An aspartate in a loop near the C-terminus was the landmark of this site on a Burkholderiaceae phage tail assembly protein. It sat in an acidic stretch next to a partly hydrophobic helical surface, and the binder, an antibody Fv, spanned both.

Target: MNQPDEKTIPLRKPVKLGSGESEVVYDKLPLREPTAGELDKATSTGGSNIGIGITLIHLVSGLPKSAVEKLSQRDFAEANEYLAGFTDDGPTASAT

Starting Fv: VH: QVQLVQSGAEVKKPGASVKVSCKASGYTFTRSYMHWVRQAPGQGLEWIGKIRTDTDATHFNQKFEDRATLTVDRSTSTVYMELSSLRSEDTAVYYCAKTYRMRFDYWGQGTTVTVSS VL: DIQMTQSPSSLSASVGDRVTITCRTSGNVLVRPAWYQQKPGKAPKLLIYNADTLADAVPSRFSGSGSGTDYTLTISSLQPEDFATYYCQHGGWGTSTFGGGTKVEIK

Computed backbone of the complex, before any changes:
């Protein structure tokens, strides 16, 4: 399957953190293949599937966890689906 | 072609253990997860756990965490699932399955395990 | 993690009927759910992934829809080979979860 090395998701709903002069807006989510250490760190937290997903996106995107927690469900799901493609082969791959 | 070929049927007594194998071919076995799912007669699918084939890292359904063990033989591209302290309720068909983007795209043929008193 | 509640648990239908099966999640999904068909004595077969995308070689009478916590599988005109049990599934970085299943029987 198509698994590009990097993918930037334009957010369906931009994420805002802070207020007034301190407000920061995130309108895109840059993703890439996680390192083995990043995957291990995220999955070793012992948390829920959602918690692991938040941590992994934080590590690979550089967005703060609080921003990742505010992603729309569709953007969050799209990000996790893309990242999961680095831990599995698609139907067209050959191993042997 | 992706294939997952499982070991044959087992008959066990309560208190024993069973070890089921799943040999994978046709895809890059390393850096992937192998999952185990069981189905008791007349019942639904029950996810048991998974193992990452390069690191041996595991995750389990809490129900099985204390009785299930997953191991990998990388030289033969084979994953083993061992379930200990068997009970009659463990009578089921046991499947291995692989994922792509978190959905199960290929399944083994299933291994029937019968636990009879 | 999340629970997957399927309904109905069983239904009786005739060839040609429209069949709708629902799956409700207990909370936000990690990825959008998949649907599987299972016939007696066989391993499950992937039908739908990402809520609405047909897997390879799946007939177009099958469709999926939904968002948020509510998802549906529809068979537009039931065929004899469609009498089977259907499962929804949510994948996860840690655990995975199946719905309880929906058995579709001949009326």
């Amino acid at each position: 399957m198509n698994q590009p090395d990097e993918k930037t998701i334009p957010l369906r709903k931009p994420v805002k953190l802070g207020s007034g002069e301190s407000e920061v807006v995130y309108d895109k989510l840059p993703l890439r293949e996680p390192t083995a250490g990043e995957l291990d760190k995220a999955t070793s937290t012992g948390g829920s599937n959602i918690g692991i997903g938040i941590t992994l996106i934080h590590l690979v995107s550089g967005l703060p966890k609080s921003a990742v927690e505010k992603l729309s469900q569709r953007d969050f799901a799209e990000a996790n689906e893309y990242l999961a493609g680095f831990t599995d082969d698609g139907p067209t791959a050959s191993a042997t | 072609q992706v294939q997952l070929v499982q070991s044959g049927a087992e008959v066990k007594k309560p208190g024993a253990s069973v070890k089921v194998s799943c040999k994978a071919s046709g895809y890059t076995f390393t850096r992937s997860y192998m999952h185990w799912v069981r189905q008791a007669p007349g019942q639904g699918l029950e996810w048991i756990g998974k193992i990452r084939t390069d690191t041996d890292a595991t995750h389990f359904n809490q129900k099985f965490e204390d009785r299930a063990t997953l191991t990998v033989d990388r030289s033969t591209s084979t994953v083993y699932m061992e379930l200990s302290s068997l009970r009659s309720e463990d009578t089921a068909v046991y499947y291995c399955a692989k994922t792509y983007r978190m959905r199960f795209d290929y399944w083994g043929q299933g291994t029937t395990v019968t636990v009879s008193s | 993690d999340i629970q997957m509640t399927q309904s109905p648990s069983s239904l009786s239908a005739s060839v040609g009927d429209r069949v709708t099966i629902t799956c409700r999640t207990s909370g936000n999904v990690l990825v959008r759910p998949a649907w599987y068909q299972q016939k007696p004595g066989k391993a499950p077969k992937l039908l739908i992934y990402n809520a609405d995308t047909l897997a390879d070689a799946v007939p177009s009478r099958f469709s999926g829809s939904g968002s948020g916590t509510d998802y549906t599988l529809t068979i537009s005109s039931l065929q004899p080979e469609d009498f089977a049990t259907y499962y929804c599934q949510h994948g996860g970085w840690g655990t995975s979860t199946f719905g309880g299943g929906t058995k579709v029987e001949i009326k």

All structures and effects on binding here were a model's predictions, not measurements. Numbering runs sequentially along each chain, with H: and L: marking the heavy and light chains and target residues left unprefixed.

Initially, the heavy chain gathered around that aspartate, Asp89, and its neighbor Asp88, while H:Arg103 paired with Glu81. On the helices, L:Trp93 lay against Leu39, Ile52, Leu56, Leu83 and Ala84. Each step modified the parent, meaning the best design so far.

The first step, H:R101K with L:T95S, was predicted to be beneficial. In CDR-H3, lysine gave up arginine's hydrogen bond to the Asn2 backbone but kept the one to Gln3, formed a salt bridge with Glu81 and touched Ala84 and Gly85. L:Ser95 preserved the backbone bond to Asn49. Better charge pairing may have helped, though neither substitution was tested alone. Both were carried forward.

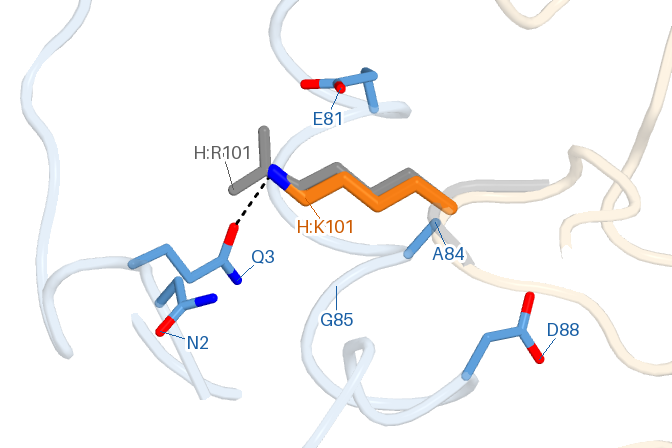
H:R101K near Gln3 and Glu81, with the old side chain gray, the new one orange and target residues blue. In every panel, a dashed line is a polar contact in that particular model; some don't hold up in repeat predictions, and the text doesn't count them.

L:R32L, in CDR-L1, was computed to be favorable and joined the parent. The arginine had sat close to the target's Arg74, whereas leucine packed against Gln73, Arg74 and Ala77. Replacing like-charge repulsion with nonpolar contact probably explained the gain. L:Asn50 also picked up a hydrogen bond to Glu81.

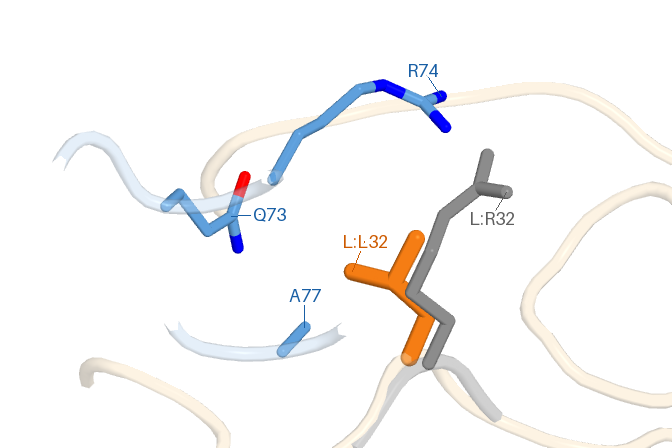
L:R32L beside Gln73, Arg74 and Ala77.

Combining H:S32Y with L:L30Q was predicted to be strongly deleterious, so the parent stood. The tyrosine rested on Asp88, which serine had only grazed. Glutamine traded leucine's packing on Phe76 and Asn80 for Asn49 and Ile50, and L:Trp93 lost its backbone bond to Asn49. Either substitution could have been responsible.

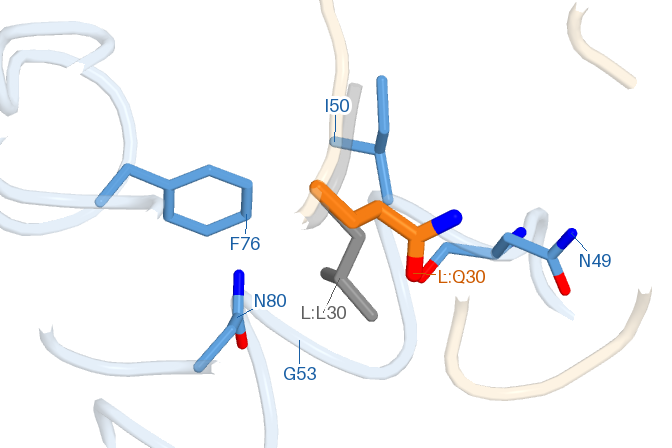
L:L30Q among Asn49, Ile50, Phe76 and Asn80.

Next came H:T28R with L:G94A, computed to be favorable. In the parent, H:Thr28 of CDR-H1 no longer made any steady contact, but the longer, positive arginine formed a salt bridge with Asp89. L:Ala94 retained glycine's backbone bond to Asn49. The bridge was a plausible cause, although alanine may also have steadied CDR-L3. This pair became the new parent.

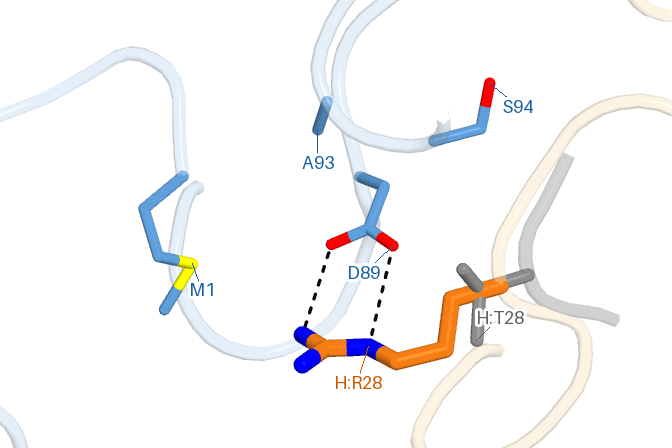
H:T28R near Asp89.

L:L30Y was predicted to be deleterious and was dropped. Leucine now nestled among Asn49, Ile50, Phe76 and Asn80. Tyrosine gained a backbone bond to Asn80 but packed only on Ile50 and Phe76, and neighboring L:Val31 came away from Asn80 and Glu81. The ring was perhaps too bulky here.

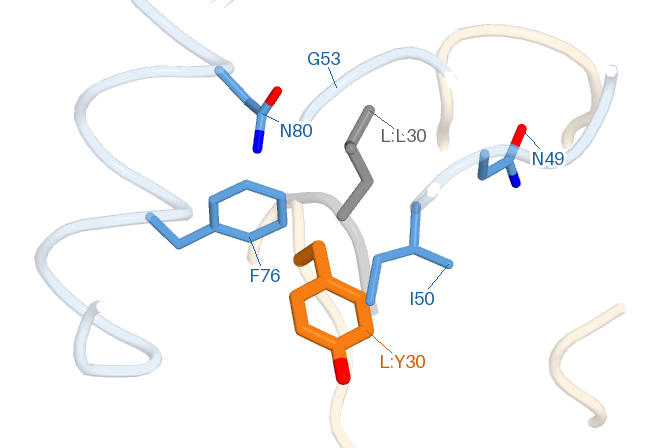
L:L30Y by Ile50, Phe76 and Asn80.

The pairing of L:L30P and L:G92R was computed to be unfavorable and went no further. Of leucine's partners, proline held only Asn80. Arginine leaned on Asn49, which glycine had scarcely reached, while L:Ser95 lost its bond to that residue. Reduced packing or a disturbed CDR-L3 could each have contributed.

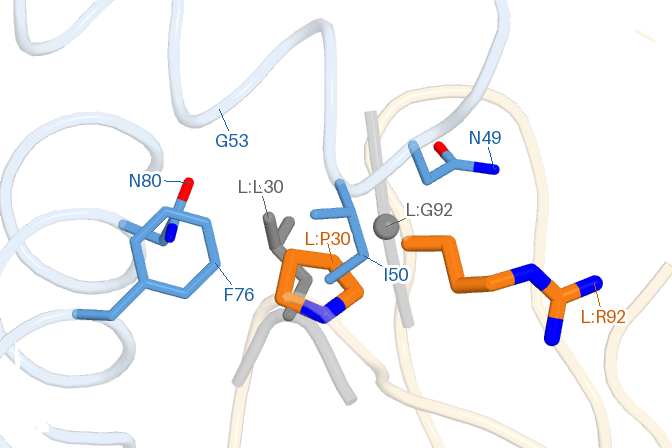
L:L30P and L:G92R around Asn49 and Asn80.

For H:T99S with H:M102F, both in CDR-H3, the prediction was neutral, leaving the parent in place. Serine's hydroxyl maintained the hydrogen bond to Asp88. Phenylalanine kept methionine's contact with Ala84 and added Asn80 and a backbone bond to Asp88. Losses elsewhere, including H:Tyr33's backbone bond to Asp88, may have offset those additions.

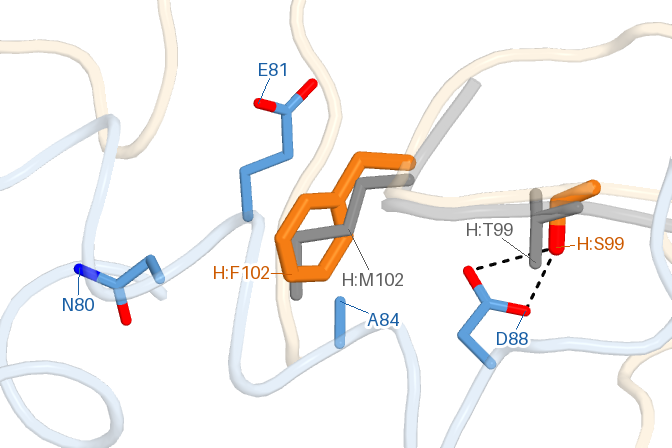
H:M102F and H:T99S near Asn80, Ala84 and Asp88.

On its own, L:W93M was predicted to be deleterious and was not kept. Tryptophan had contacted Ile52, Leu56, Leu83, Ala84 and Thr87, and hydrogen-bonded to Asn49 and Asn80. Methionine touched just Asn49, Ile52 and Pro91, and the binder shifted, rearranging its bonds to the acidic loop. A flexible hydrophobic chain apparently could not replace the broad indole as an anchor.

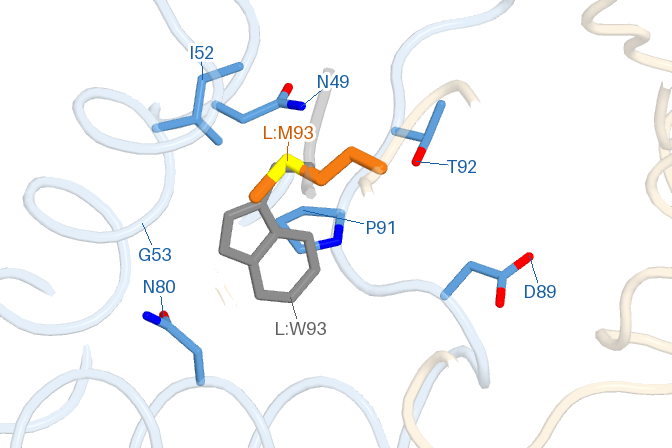
L:W93M with Asn49, Ile52, Asn80 and Pro91.

H:R52Y together with H:T99S was computed to be neutral, and the parent stayed. In CDR-H2, tyrosine packed against Leu39 and Thr87, where arginine had only brushed Thr87. Serine again bonded to Asp88. The contacts did not explain why the extra packing brought no gain.

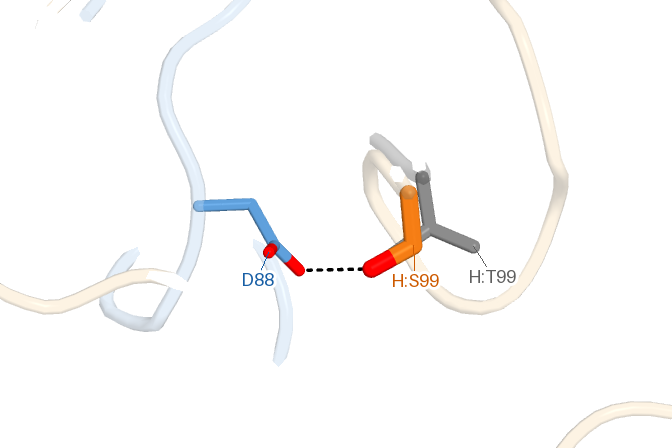
H:T99S beside Asp88.

Coupling H:T99S with L:L30V also left predicted binding about the same, and neither was adopted. The Asp88 bond persisted. Valine lost Phe76 but held Asn49, Ile50 and Asn80, adding a backbone bond to the last, so a smaller aliphatic residue seemed adequate.

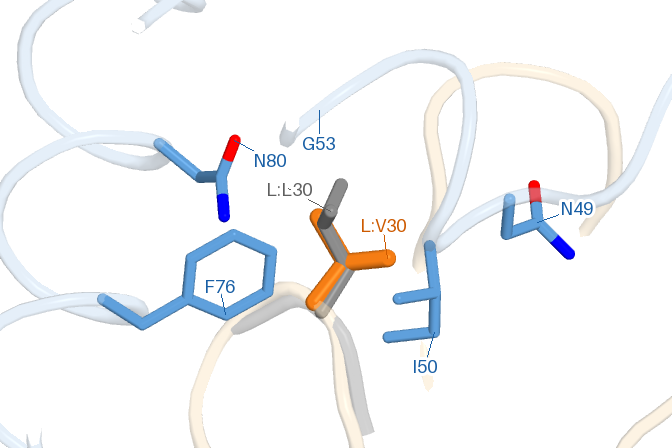
L:L30V among Asn49, Ile50, Phe76 and Asn80.

In CDR-L3, L:A94L plus L:S95H was predicted to be neutral and was set aside. Leucine kept the backbone bond to Asn49 and reached Ile52, whereas histidine lost serine's bond to Asn49. The gain and loss may have canceled.

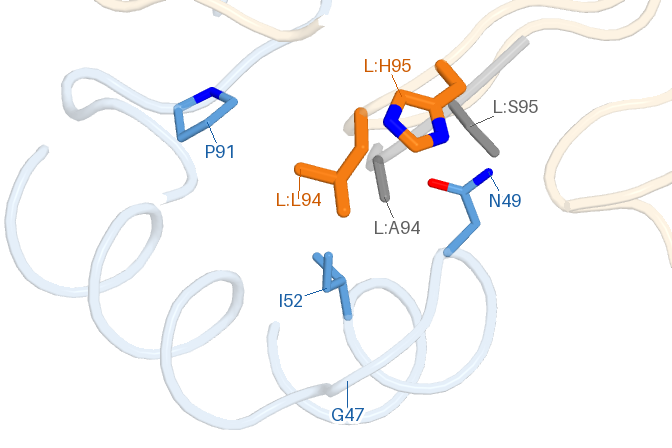
L:A94L and L:S95H near Asn49 and Ile52.

H:R52K with H:Y100F came out neutral in the computation, so the parent continued. Lysine settled more closely on Thr87. Phenylalanine covered Asp88, Asp89 and Gly90 just as tyrosine had, suggesting that the hydroxyl contributed little.

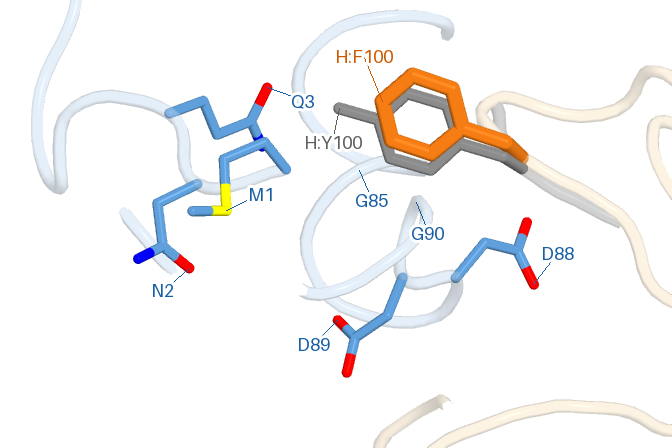
H:Y100F against Asp88, Asp89 and Gly90.

The step joining L:V29I and L:W93Q was computed to be strongly unfavorable and was discarded. Isoleucine, like valine, merely skimmed Ile50, Gln73 and Phe76. Glutamine lost tryptophan's hydrophobic packing and hydrogen bonds, remaining only loosely near Asn49 and Thr92. Given the methionine result, removal of the indole was the likelier cause.

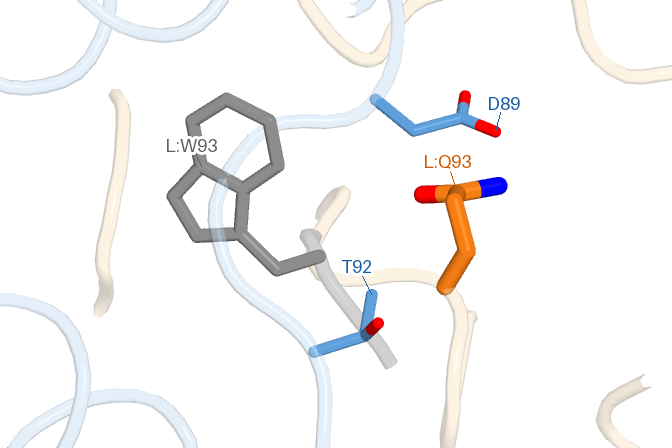
L:W93Q with Asp89 and Thr92, the old binder overlaid on the new pose.

H:R28Q alongside L:G92L was predicted to be deleterious, and the parent was retained. Uncharged glutamine lost the Asp89 salt bridge and found no stable partner, while H:Lys98 and H:Thr99 lost their bonds to the acidic loop. Leucine packed on Asn49. This fitted a useful role for H:Arg28, but replacing L:Gly92 could also have hurt.

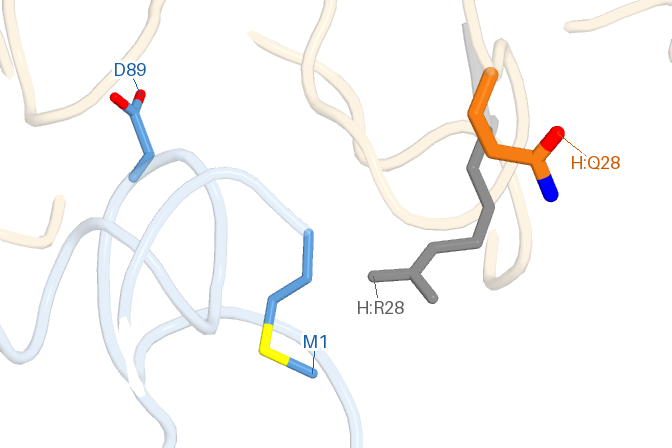
H:R28Q near Asp89.

The single substitution L:L30E was computed to be neutral and was not taken up. Glutamate lost Ile50 but packed on Asn49, Phe76 and Asn80, presumably through its methylenes, and made a backbone bond to Asn80. Polarity at this position was therefore unlikely to explain the earlier glutamine-containing step by itself.

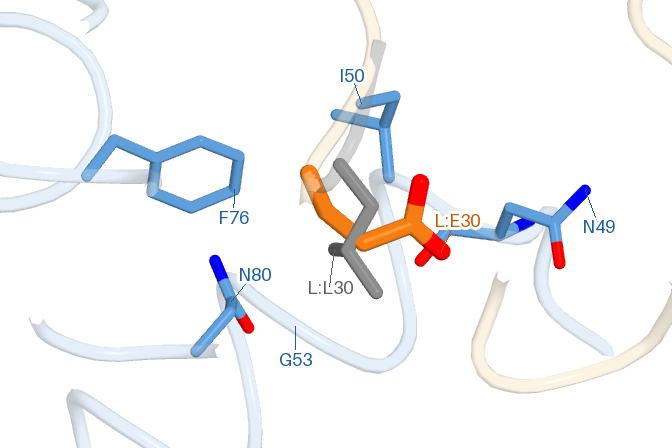
L:L30E among Asn49, Phe76 and Asn80.

With H:T99V and the framework substitution L:Y49F, the predicted effect was neutral, and the parent was unchanged. Valine, lacking a hydroxyl, lost the hydrogen bond to Asp88, and phenylalanine gave up tyrosine's faint contact with Glu81. Neither interaction appeared essential.

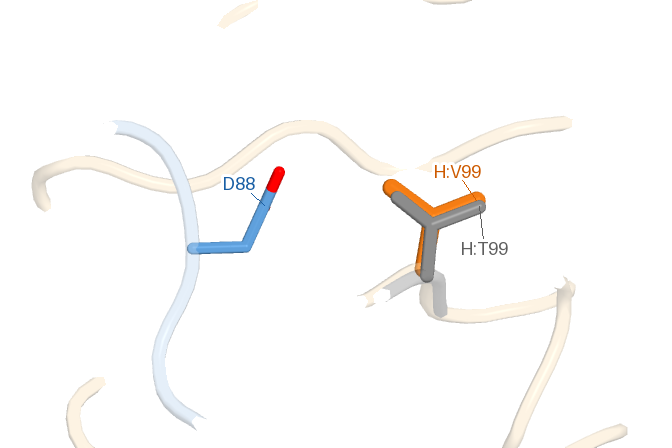
H:T99V beside Asp88.

The best design overall carried H:T28R, H:R101K, L:R32L, L:G94A and L:T95S. It was predicted to bind far better than the starting Fv, with a confidently modeled interface.

Final Fv: VH: QVQLVQSGAEVKKPGASVKVSCKASGYRFTRSYMHWVRQAPGQGLEWIGKIRTDTDATHFNQKFEDRATLTVDRSTSTVYMELSSLRSEDTAVYYCAKTYKMRFDYWGQGTTVTVSS VL: DIQMTQSPSSLSASVGDRVTITCRTSGNVLVLPAWYQQKPGKAPKLLIYNADTLADAVPSRFSGSGSGTDYTLTISSLQPEDFATYYCQHGGWASSTFGGGTKVEIK

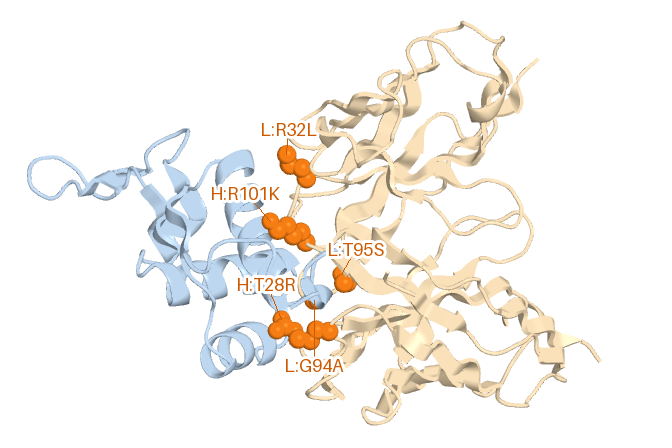
The final complex, with the target pale blue, the binder pale orange and side chains that differ from the start as orange spheres.

Above all, the predictions favored tryptophan at L:93, covering Ile52, Leu56, Leu83 and Ala84, with CDR-L3 backbone bonds holding Asn49. They favored positive side chains facing the acidic residues, namely H:Arg28 at Asp89 and H:Lys101 and H:Arg103 near Glu81, although none was isolated as a cause. Near Arg74, they preferred nonpolar leucine at L:32. Either tyrosine or phenylalanine served at H:100, and leucine, valine or glutamate at L:30, while H:52 and H:99 tolerated change.

The things to avoid were losing the indole, placing arginine beside Arg74 and putting tyrosine at L:30. Glutamine or proline at L:30, tyrosine at H:32 and large residues at L:92 were also suspect, but appeared only in paired substitutions.